The target was a secreted protein from Actinomycetes.

Target sequence: MVVTPDTLIRPRPVNHYRMFLTCYGDEFTYGWHHVDLFVHDELGREVNWVHWTVEADGPEAADASVRREEPDLVRTTPWEHHVSEFGMHYWTAEAAWD

Starting nanobody, numbered sequentially along its chain: QVQLVESGGGSVQAGGSLRLSCAASGTTSSLKFMGWFRQAPGKEREGVAALKTRGTIKYYADSVKGRFTVSLDNAKNTVYLQMNSLKPEDTALYYCAATEKNLAYPLEVEDFAYWGQGTQVTVSA

Modelled complex:
């Protein structure tokens, strides 16, 4: 018996979205201290973005703010440190719902 | 288990506003996300707006960002959709939906287990 490709069961939509946290160093705070939560699709395109203010920049304040604002959100990777073209320090991490 | 009842649909002229309500009852403590979907004649049902029931995060389809606001009254287990600057293309049957699943992006029809019967929104030019 031969099964042709044209009779394939169409795959159900699958939620292939990933969540990422970003926080920033003091050099670029100009009065705006915040954490970003991005949602990306499987092609890496941003499909959602939310943010909230924090009292201090950097990973420790970011972790504290996540526990306060979104207690079900869990950081699933260590914070990864980056330096932008203009010398801004920032950190990224992947997240998931617990 | 969970029952969802929508209200607030109606007819308005373009540029107008409407507020939809969805009252949830039953075992609502297990719900992770609630939101709104819509289906226009001849089109597939699509996600419009949703929120996480614990926390502050909200989600919007690109076509409604800046015009629609989703909100939740936890005391009443009621989710709202404030629709402003309505356009004829917003005409559709609007469904309330809810899910117990953890989702990174809760605007996919297949991820929602509980559905209301729908409320009609009609926007005339």
């Amino acid at each position: 018996m031969v099964v042709t490709p044209d009779t394939l069961i169409r795959p159900r939509p699958v939620n292939h979205y990933r969540m990422f946290l970003t926080c920033y160093g003091d050099e670029f705070t100009y009065g705006w201290h915040h954490v970003d939560l991005f949602v990306h699709d499987e092609l890496g395109r941003e499909v959602n973005w939310v943010h909230w203010t924090v009292e201090a920049d950097g990973p420790e304040a970011a972790d504290a703010s996540v526990r306060r604002e979104e207690p079900d959100l869990v950081r699933t990777t260590p914070w990864e440190h980056h330096v932008s073209e203009f010398g801004m320090h920032y950190w990224t991490a992947e997240a998931a719902w617990d | 288990q969970v029952q969802l009842v929508e209200s607030g649909g109606g007819s308005v002229q373009a540029g107008g506003s409407l507020r939809l309500s969805c009252a949830a009852s039953g075992t609502t403590s297990s719900l992770k996300f609630m939101g709104w979907f819509r289906q226009a004649p001849g089109k597939e049902r699509e996600g419009v707006a949703a929120l996480k029931t614990r926390g502050t995060i909200k989600y919007y389809a690109d076509s409604v960002k800046g015009r629609f606001t989703v909100s939740l009254d936890n005391a009443k287990n009621t989710v709202y959709l404030q629709m402003n600057s309505l356009k004829p293309e917003d005409t559709a049957l609007y469904y309330c939906a809810a899910t117990e699943k953890n989702l990174a992006y809760p605007l996919e029809v297949e991820d929602f287990a509980y559905w209301g019967q729908g409320t009609q929104v009609t926007v005339s030019a």

All structures and binding effects here came from model predictions, and experiments might show otherwise.

## Round 1: p.Tyr105Glu

The CDR3 edit p.Tyr105Glu sharply decreased predicted affinity. The binder's tyrosine had rested against target Tyr17, Val47 and Asn48, whereas the glutamate variant could not be placed reliably. A charged side chain was probably a poor substitute for a ring on this partly nonpolar surface.

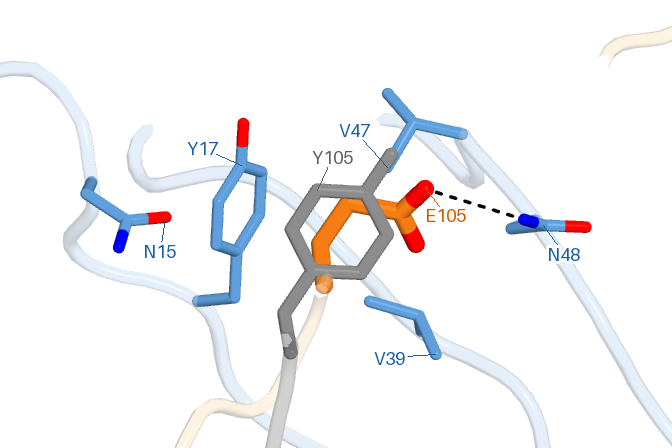
Close-up of p.Tyr105Glu near target Tyr17, Val47 and Asn48, with the old side chain gray, the new one orange and target residues blue. Each close-up shows one of several predicted models, with close polar atoms joined by dashes; the text counts only contacts that most of the models share.

## Round 2: p.Tyr59His

In CDR2, p.Tyr59His was predicted to diminish binding. Packing against target Asn48 gave way to a hydrogen bond, and the nanobody shifted, bringing its Arg54 against target Pro71 and its Glu110 into a salt bridge with target Arg12. These gains apparently did not compensate for losing the larger ring.

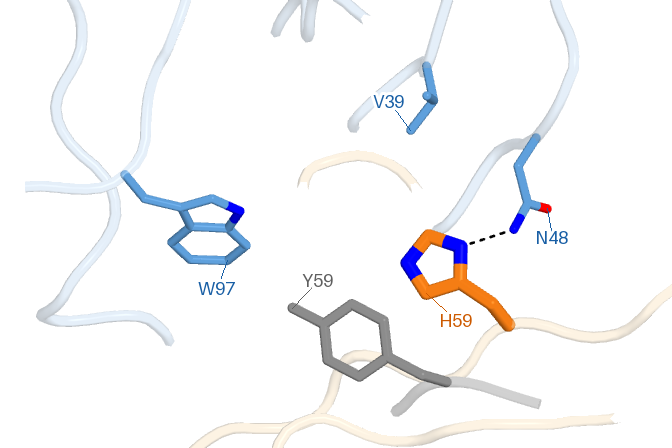
The p.Tyr59His edit with target Val39, Asn48 and Trp97.

## Round 3: p.Leu103Tyr

Predicted affinity increased with p.Leu103Tyr in CDR3, and this design became the current lead. The position kept its backbone hydrogen bond to target Trp97. Elsewhere, binder Lys52 and Arg54 settled against target Asp72, Arg54 also met Pro71, and binder Ile57 lost its backbone hydrogen bond to target Glu70. The benefit may therefore have been indirect.

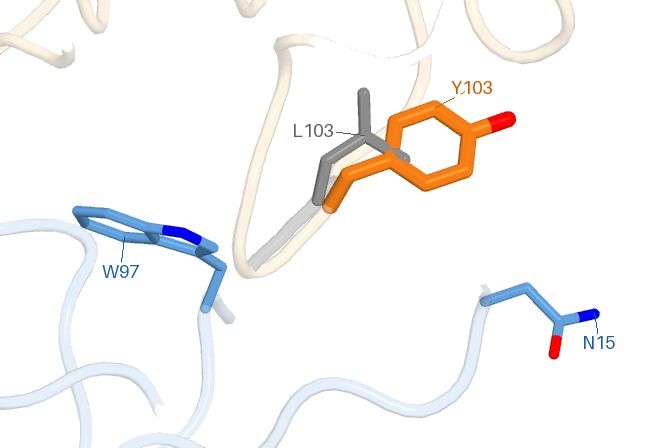
The p.Leu103Tyr edit with target Asn15 and Trp97.

## Round 4: p.Asn102Asp

The neighboring edit p.Asn102Asp was predicted to diminish binding greatly. Both side chains lay against target Trp97, but only asparagine formed a hydrogen bond to the backbone of target Asp98. Aspartate lacks the amide donor, and its negative charge may have been unwelcome beside an acidic residue.

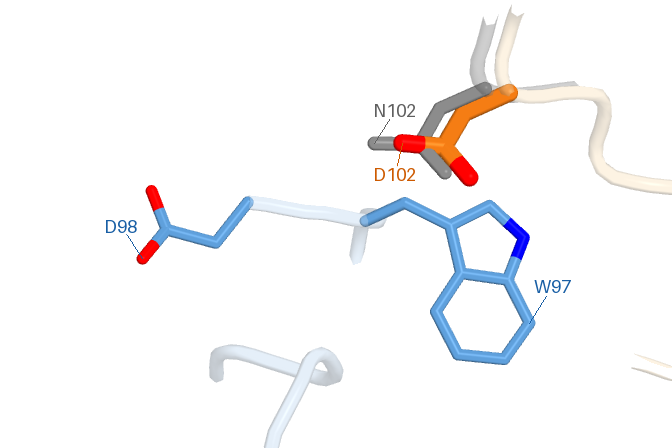
The p.Asn102Asp edit with target Trp97 and Asp98.

## Round 5: p.Ile57Val

Shortening a CDR2 side chain through p.Ile57Val increased predicted affinity, and the edit joined Tyr103 in the current lead. Valine gave up contact with target Leu37 but retained Val50, Glu70 and Trp97, while binder Tyr59 gained a hydrogen bond to Trp97. Removing one carbon plausibly let the loop sit more comfortably.

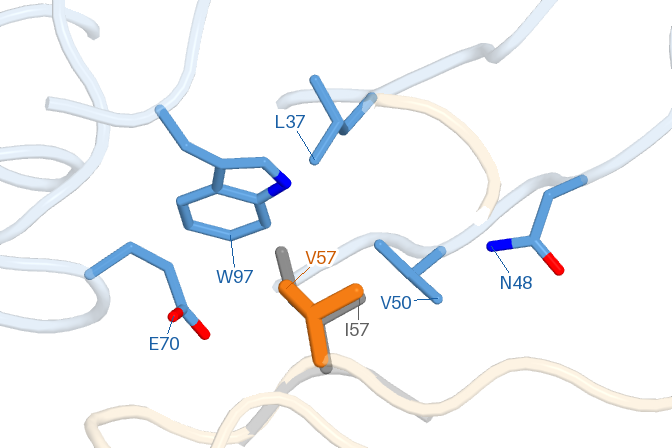
The p.Ile57Val edit with target Leu37, Val50, Glu70 and Trp97.

## Round 6: p.Tyr103Phe

With p.Tyr103Phe, predicted affinity was essentially unchanged, so the current lead kept its tyrosine. The binder's backbone hydrogen bond to target Trp97 persisted, and the tyrosine hydroxyl appeared dispensable.

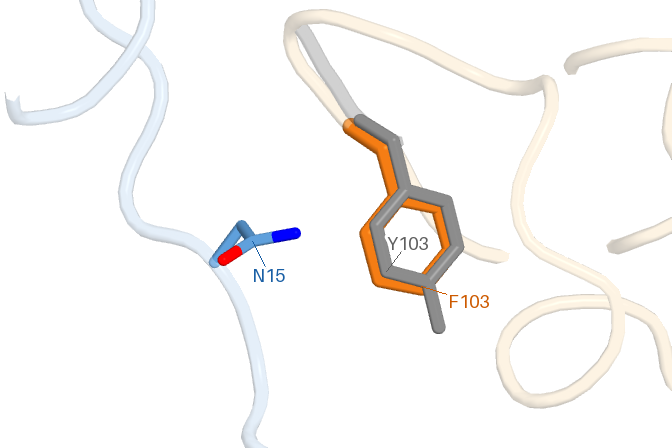
The p.Tyr103Phe edit with target Asn15.

## Round 7: p.Val57Leu

A large decrease in predicted affinity followed p.Val57Leu. Valine had fitted among target Val50, Glu70 and Trp97, but leucine yielded no dependable binding arrangement. Leucine branches one carbon farther from the backbone than valine or isoleucine, suggesting that shape mattered here as well as hydrophobicity.

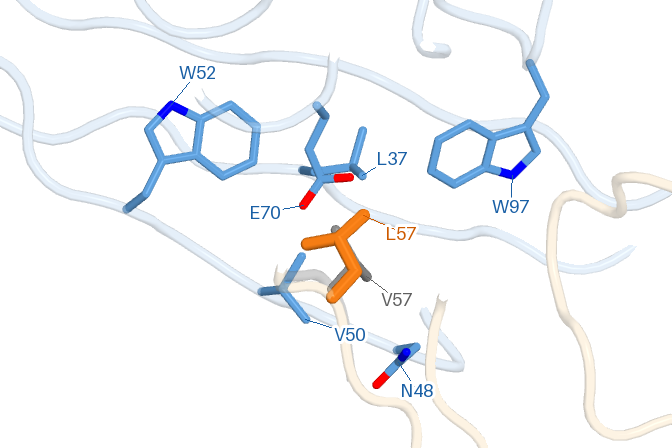
The p.Val57Leu edit with target Val50, Glu70 and Trp97.

## Round 8: p.Tyr105Asn

The edit p.Tyr105Asn was predicted to diminish binding substantially. Asparagine touched target Tyr17 and Val39 but no longer reached Val47 or Asn48. Target Asn48 also lost its contacts with binder Lys58 and Tyr59, forming hydrogen bonds with binder Tyr60 and Lys65 instead, while Tyr59 leaned on target Trp97. Even uncharged, a small polar group seemed unable to replace the ring.

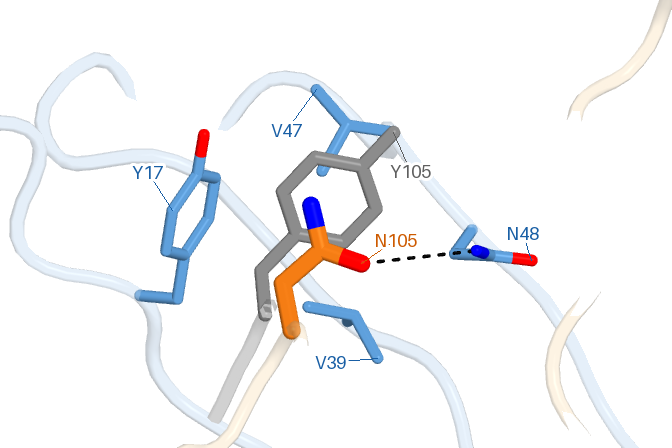
The p.Tyr105Asn edit with target Tyr17, Val39, Val47 and Asn48.

## Round 9: p.Gly55Pro

Predicted affinity decreased steeply with p.Gly55Pro in CDR2. Glycine had only grazed target Glu69 and Glu70. Proline pressed against Glu70, but binder Thr56 lost its backbone hydrogen bond to that residue, and binder Tyr59 lost its bond to target Trp97. Proline's restricted backbone probably distorted the loop.

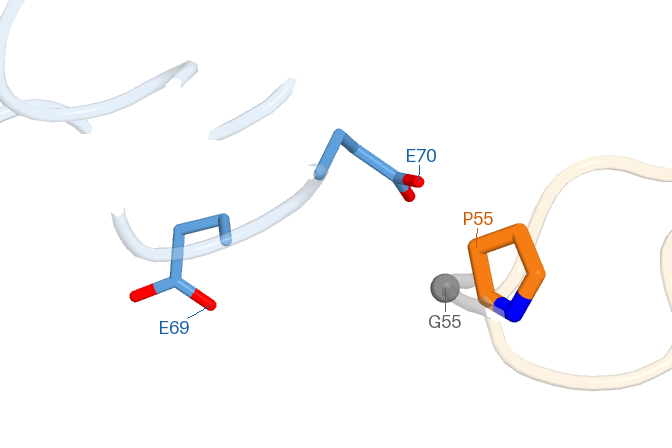
The p.Gly55Pro edit with target Glu69 and Glu70.

## Round 10: p.Gly55Asn

At the same position, p.Gly55Asn decreased predicted affinity. Asparagine reached target Glu70, Asp72 and Trp97, yet Asp72 lost its salt bridge with binder Lys52 and its packing with binder Arg54. The backbone hydrogen bond from binder Tyr103 to Trp97 also disappeared. As with proline, an added side chain seemed to disrupt more than it contributed.

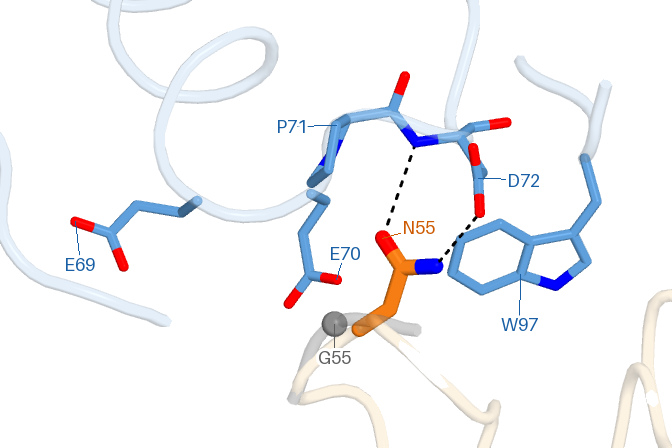
The p.Gly55Asn edit with target Glu70, Asp72 and Trp97.

## Round 11: p.Arg54Lys

The CDR2 edit p.Arg54Lys left predicted affinity about the same and was not retained. Arginine had lain against target Asp72 and formed a salt bridge with it, whereas lysine merely brushed Glu70 and Asp72. That bridge appeared expendable, perhaps because binder Lys52 also paired with Asp72.

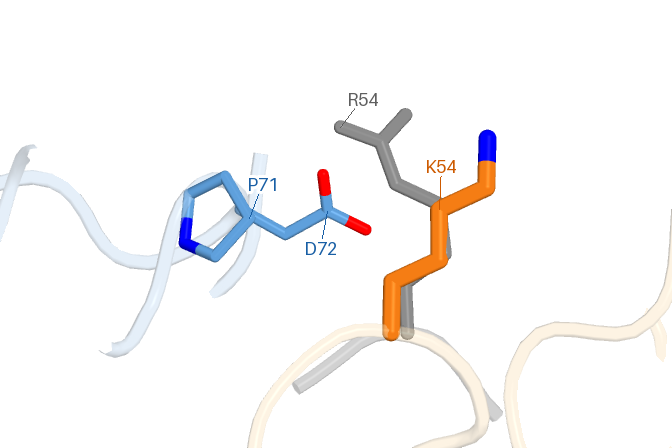
The p.Arg54Lys edit with target Pro71 and Asp72.

## Round 12: p.Thr56Glu

No appreciable change in predicted affinity accompanied p.Thr56Glu, and the current lead kept its threonine. The side-chain hydrogen bond to target Glu70 was lost, while the backbone bond survived. Tolerance of an acid so near Glu70 suggested that this CDR2 position worked mainly through its backbone.

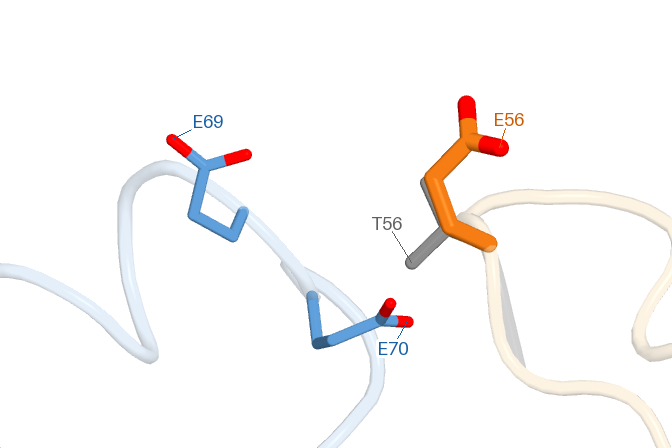
The p.Thr56Glu edit with target Glu69 and Glu70.

## Round 13: p.Tyr105Gly

Removing the side chain through p.Tyr105Gly greatly decreased predicted affinity. Glycine made only glancing contact with target His16 and Tyr17. Binder Pro106 came to rest on Tyr17, but binder Ala104 left target Tyr17 and Met19, and binder Tyr103 lost its backbone bond to target Trp97. The ring had probably helped to position the surrounding CDR3 residues.

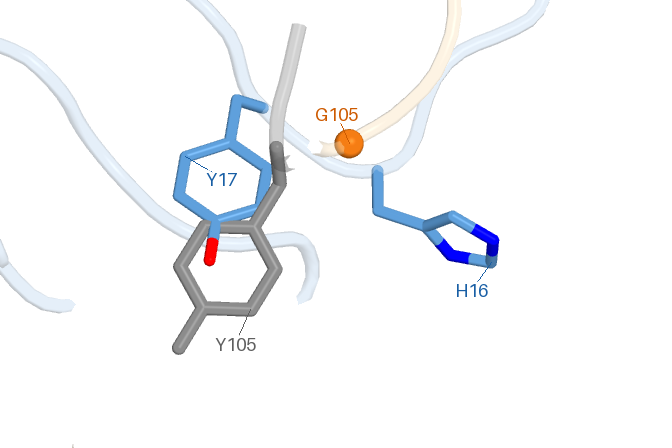
The p.Tyr105Gly edit with target His16 and Tyr17, with the old binder superimposed on the new pose.

## Round 14: p.Val57Phe

The edit p.Val57Phe was predicted to diminish binding severely. No trustworthy complex emerged, so new contacts could not be assigned. The space that valine occupied among target Val50, Glu70 and Trp97 was probably too tight for a phenyl ring.

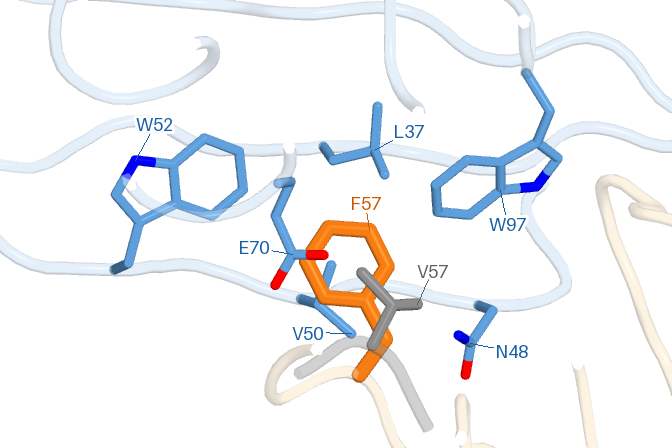
The p.Val57Phe edit with target Val50, Glu70 and Trp97.

## Round 15: p.Tyr105Ile

Predicted affinity decreased markedly with p.Tyr105Ile, and the nanobody's placement became uncertain. Hydrophobicity alone appeared insufficient, since a branched aliphatic group lacks the flat face that tyrosine had presented to target Tyr17, Val47 and Asn48.

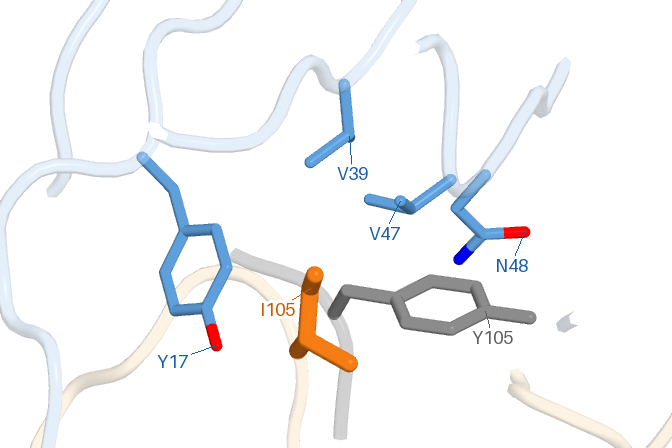
The p.Tyr105Ile edit with target Tyr17, Val47 and Asn48.

## Round 16: p.Tyr105Trp

For p.Tyr105Trp, predicted affinity decreased, though less than with the earlier replacements at this position. Tryptophan preserved the packing against target Tyr17, Val47 and Asn48 and added a backbone hydrogen bond to target Asn15. The contacts did not explain the decrease, although the larger ring may have fitted less well.

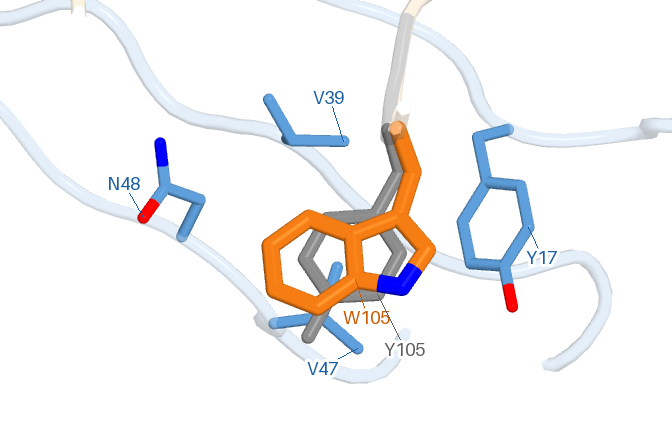
The p.Tyr105Trp edit with target Tyr17, Val47 and Asn48.

## Round 17: p.Tyr59His

Repeated on the current lead, which carried Tyr103 and Val57, p.Tyr59His was again predicted to diminish binding. Histidine both touched and hydrogen-bonded to target Asn48, but lacked tyrosine's bond to Trp97. Binder Thr56 gained a hydrogen bond to target Trp52 and binder Val57 a backbone bond to target Glu70, while Val57 left target Val50 and binder Tyr105 left Asn48. In both backgrounds, the smaller ring seemed to unsettle the interface.

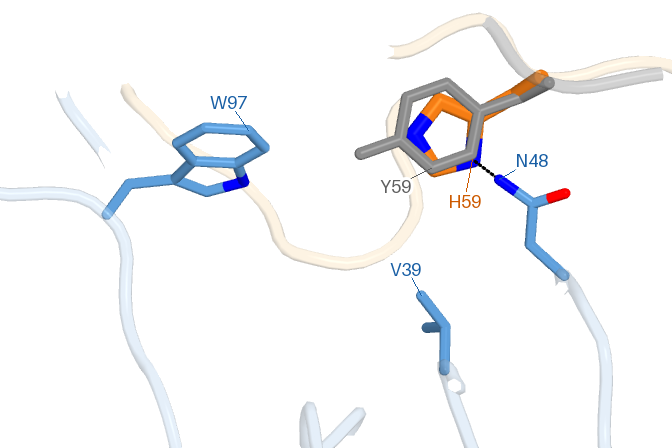
The p.Tyr59His edit with target Val39, Asn48 and Trp97.

## What the predictions favored

The best design came from round 5 and combined p.Leu103Tyr with p.Ile57Val. Its predicted affinity was far higher than that of the starting nanobody, and its interface was modelled with confidence.

Final sequence: QVQLVESGGGSVQAGGSLRLSCAASGTTSSLKFMGWFRQAPGKEREGVAALKTRGTVKYYADSVKGRFTVSLDNAKNTVYLQMNSLKPEDTALYYCAATEKNYAYPLEVEDFAYWGQGTQVTVSA

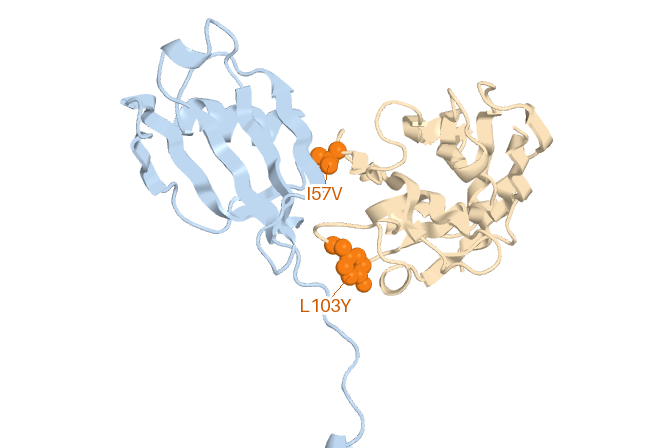
The final complex, with the target pale blue, the binder pale orange and the side chains that differ from the start shown as orange spheres.

Target Trp97 formed the hub of this interface. Binder Phe33, Lys52, Val57 and Asn102 lay against it, while Tyr59 and the backbone of Tyr103 formed hydrogen bonds with it. Around it, the predictions favored a small, beta-branched side chain at binder position 57, tyrosine over histidine at 59, a neutral amide over an acid at 102, and either tyrosine or phenylalanine at 103.

On the patch formed by target Tyr17, Val47 and Asn48, they favored an aromatic ring at binder position 105, preferably tyrosine, with binder Ala104 and Glu108 also engaging Tyr17. Along the target's acidic loop from Glu70 to Asp72, they favored glycine at binder position 55, which appeared to preserve the Lys52 salt bridge and the Thr56 backbone bond. Positions 54 and 56 tolerated lysine and glutamate, respectively.

The changes to avoid, according to the predictions, were leucine or an aromatic ring at 57, added side chains at 55, negative charge at 102 and loss of the ring at 105.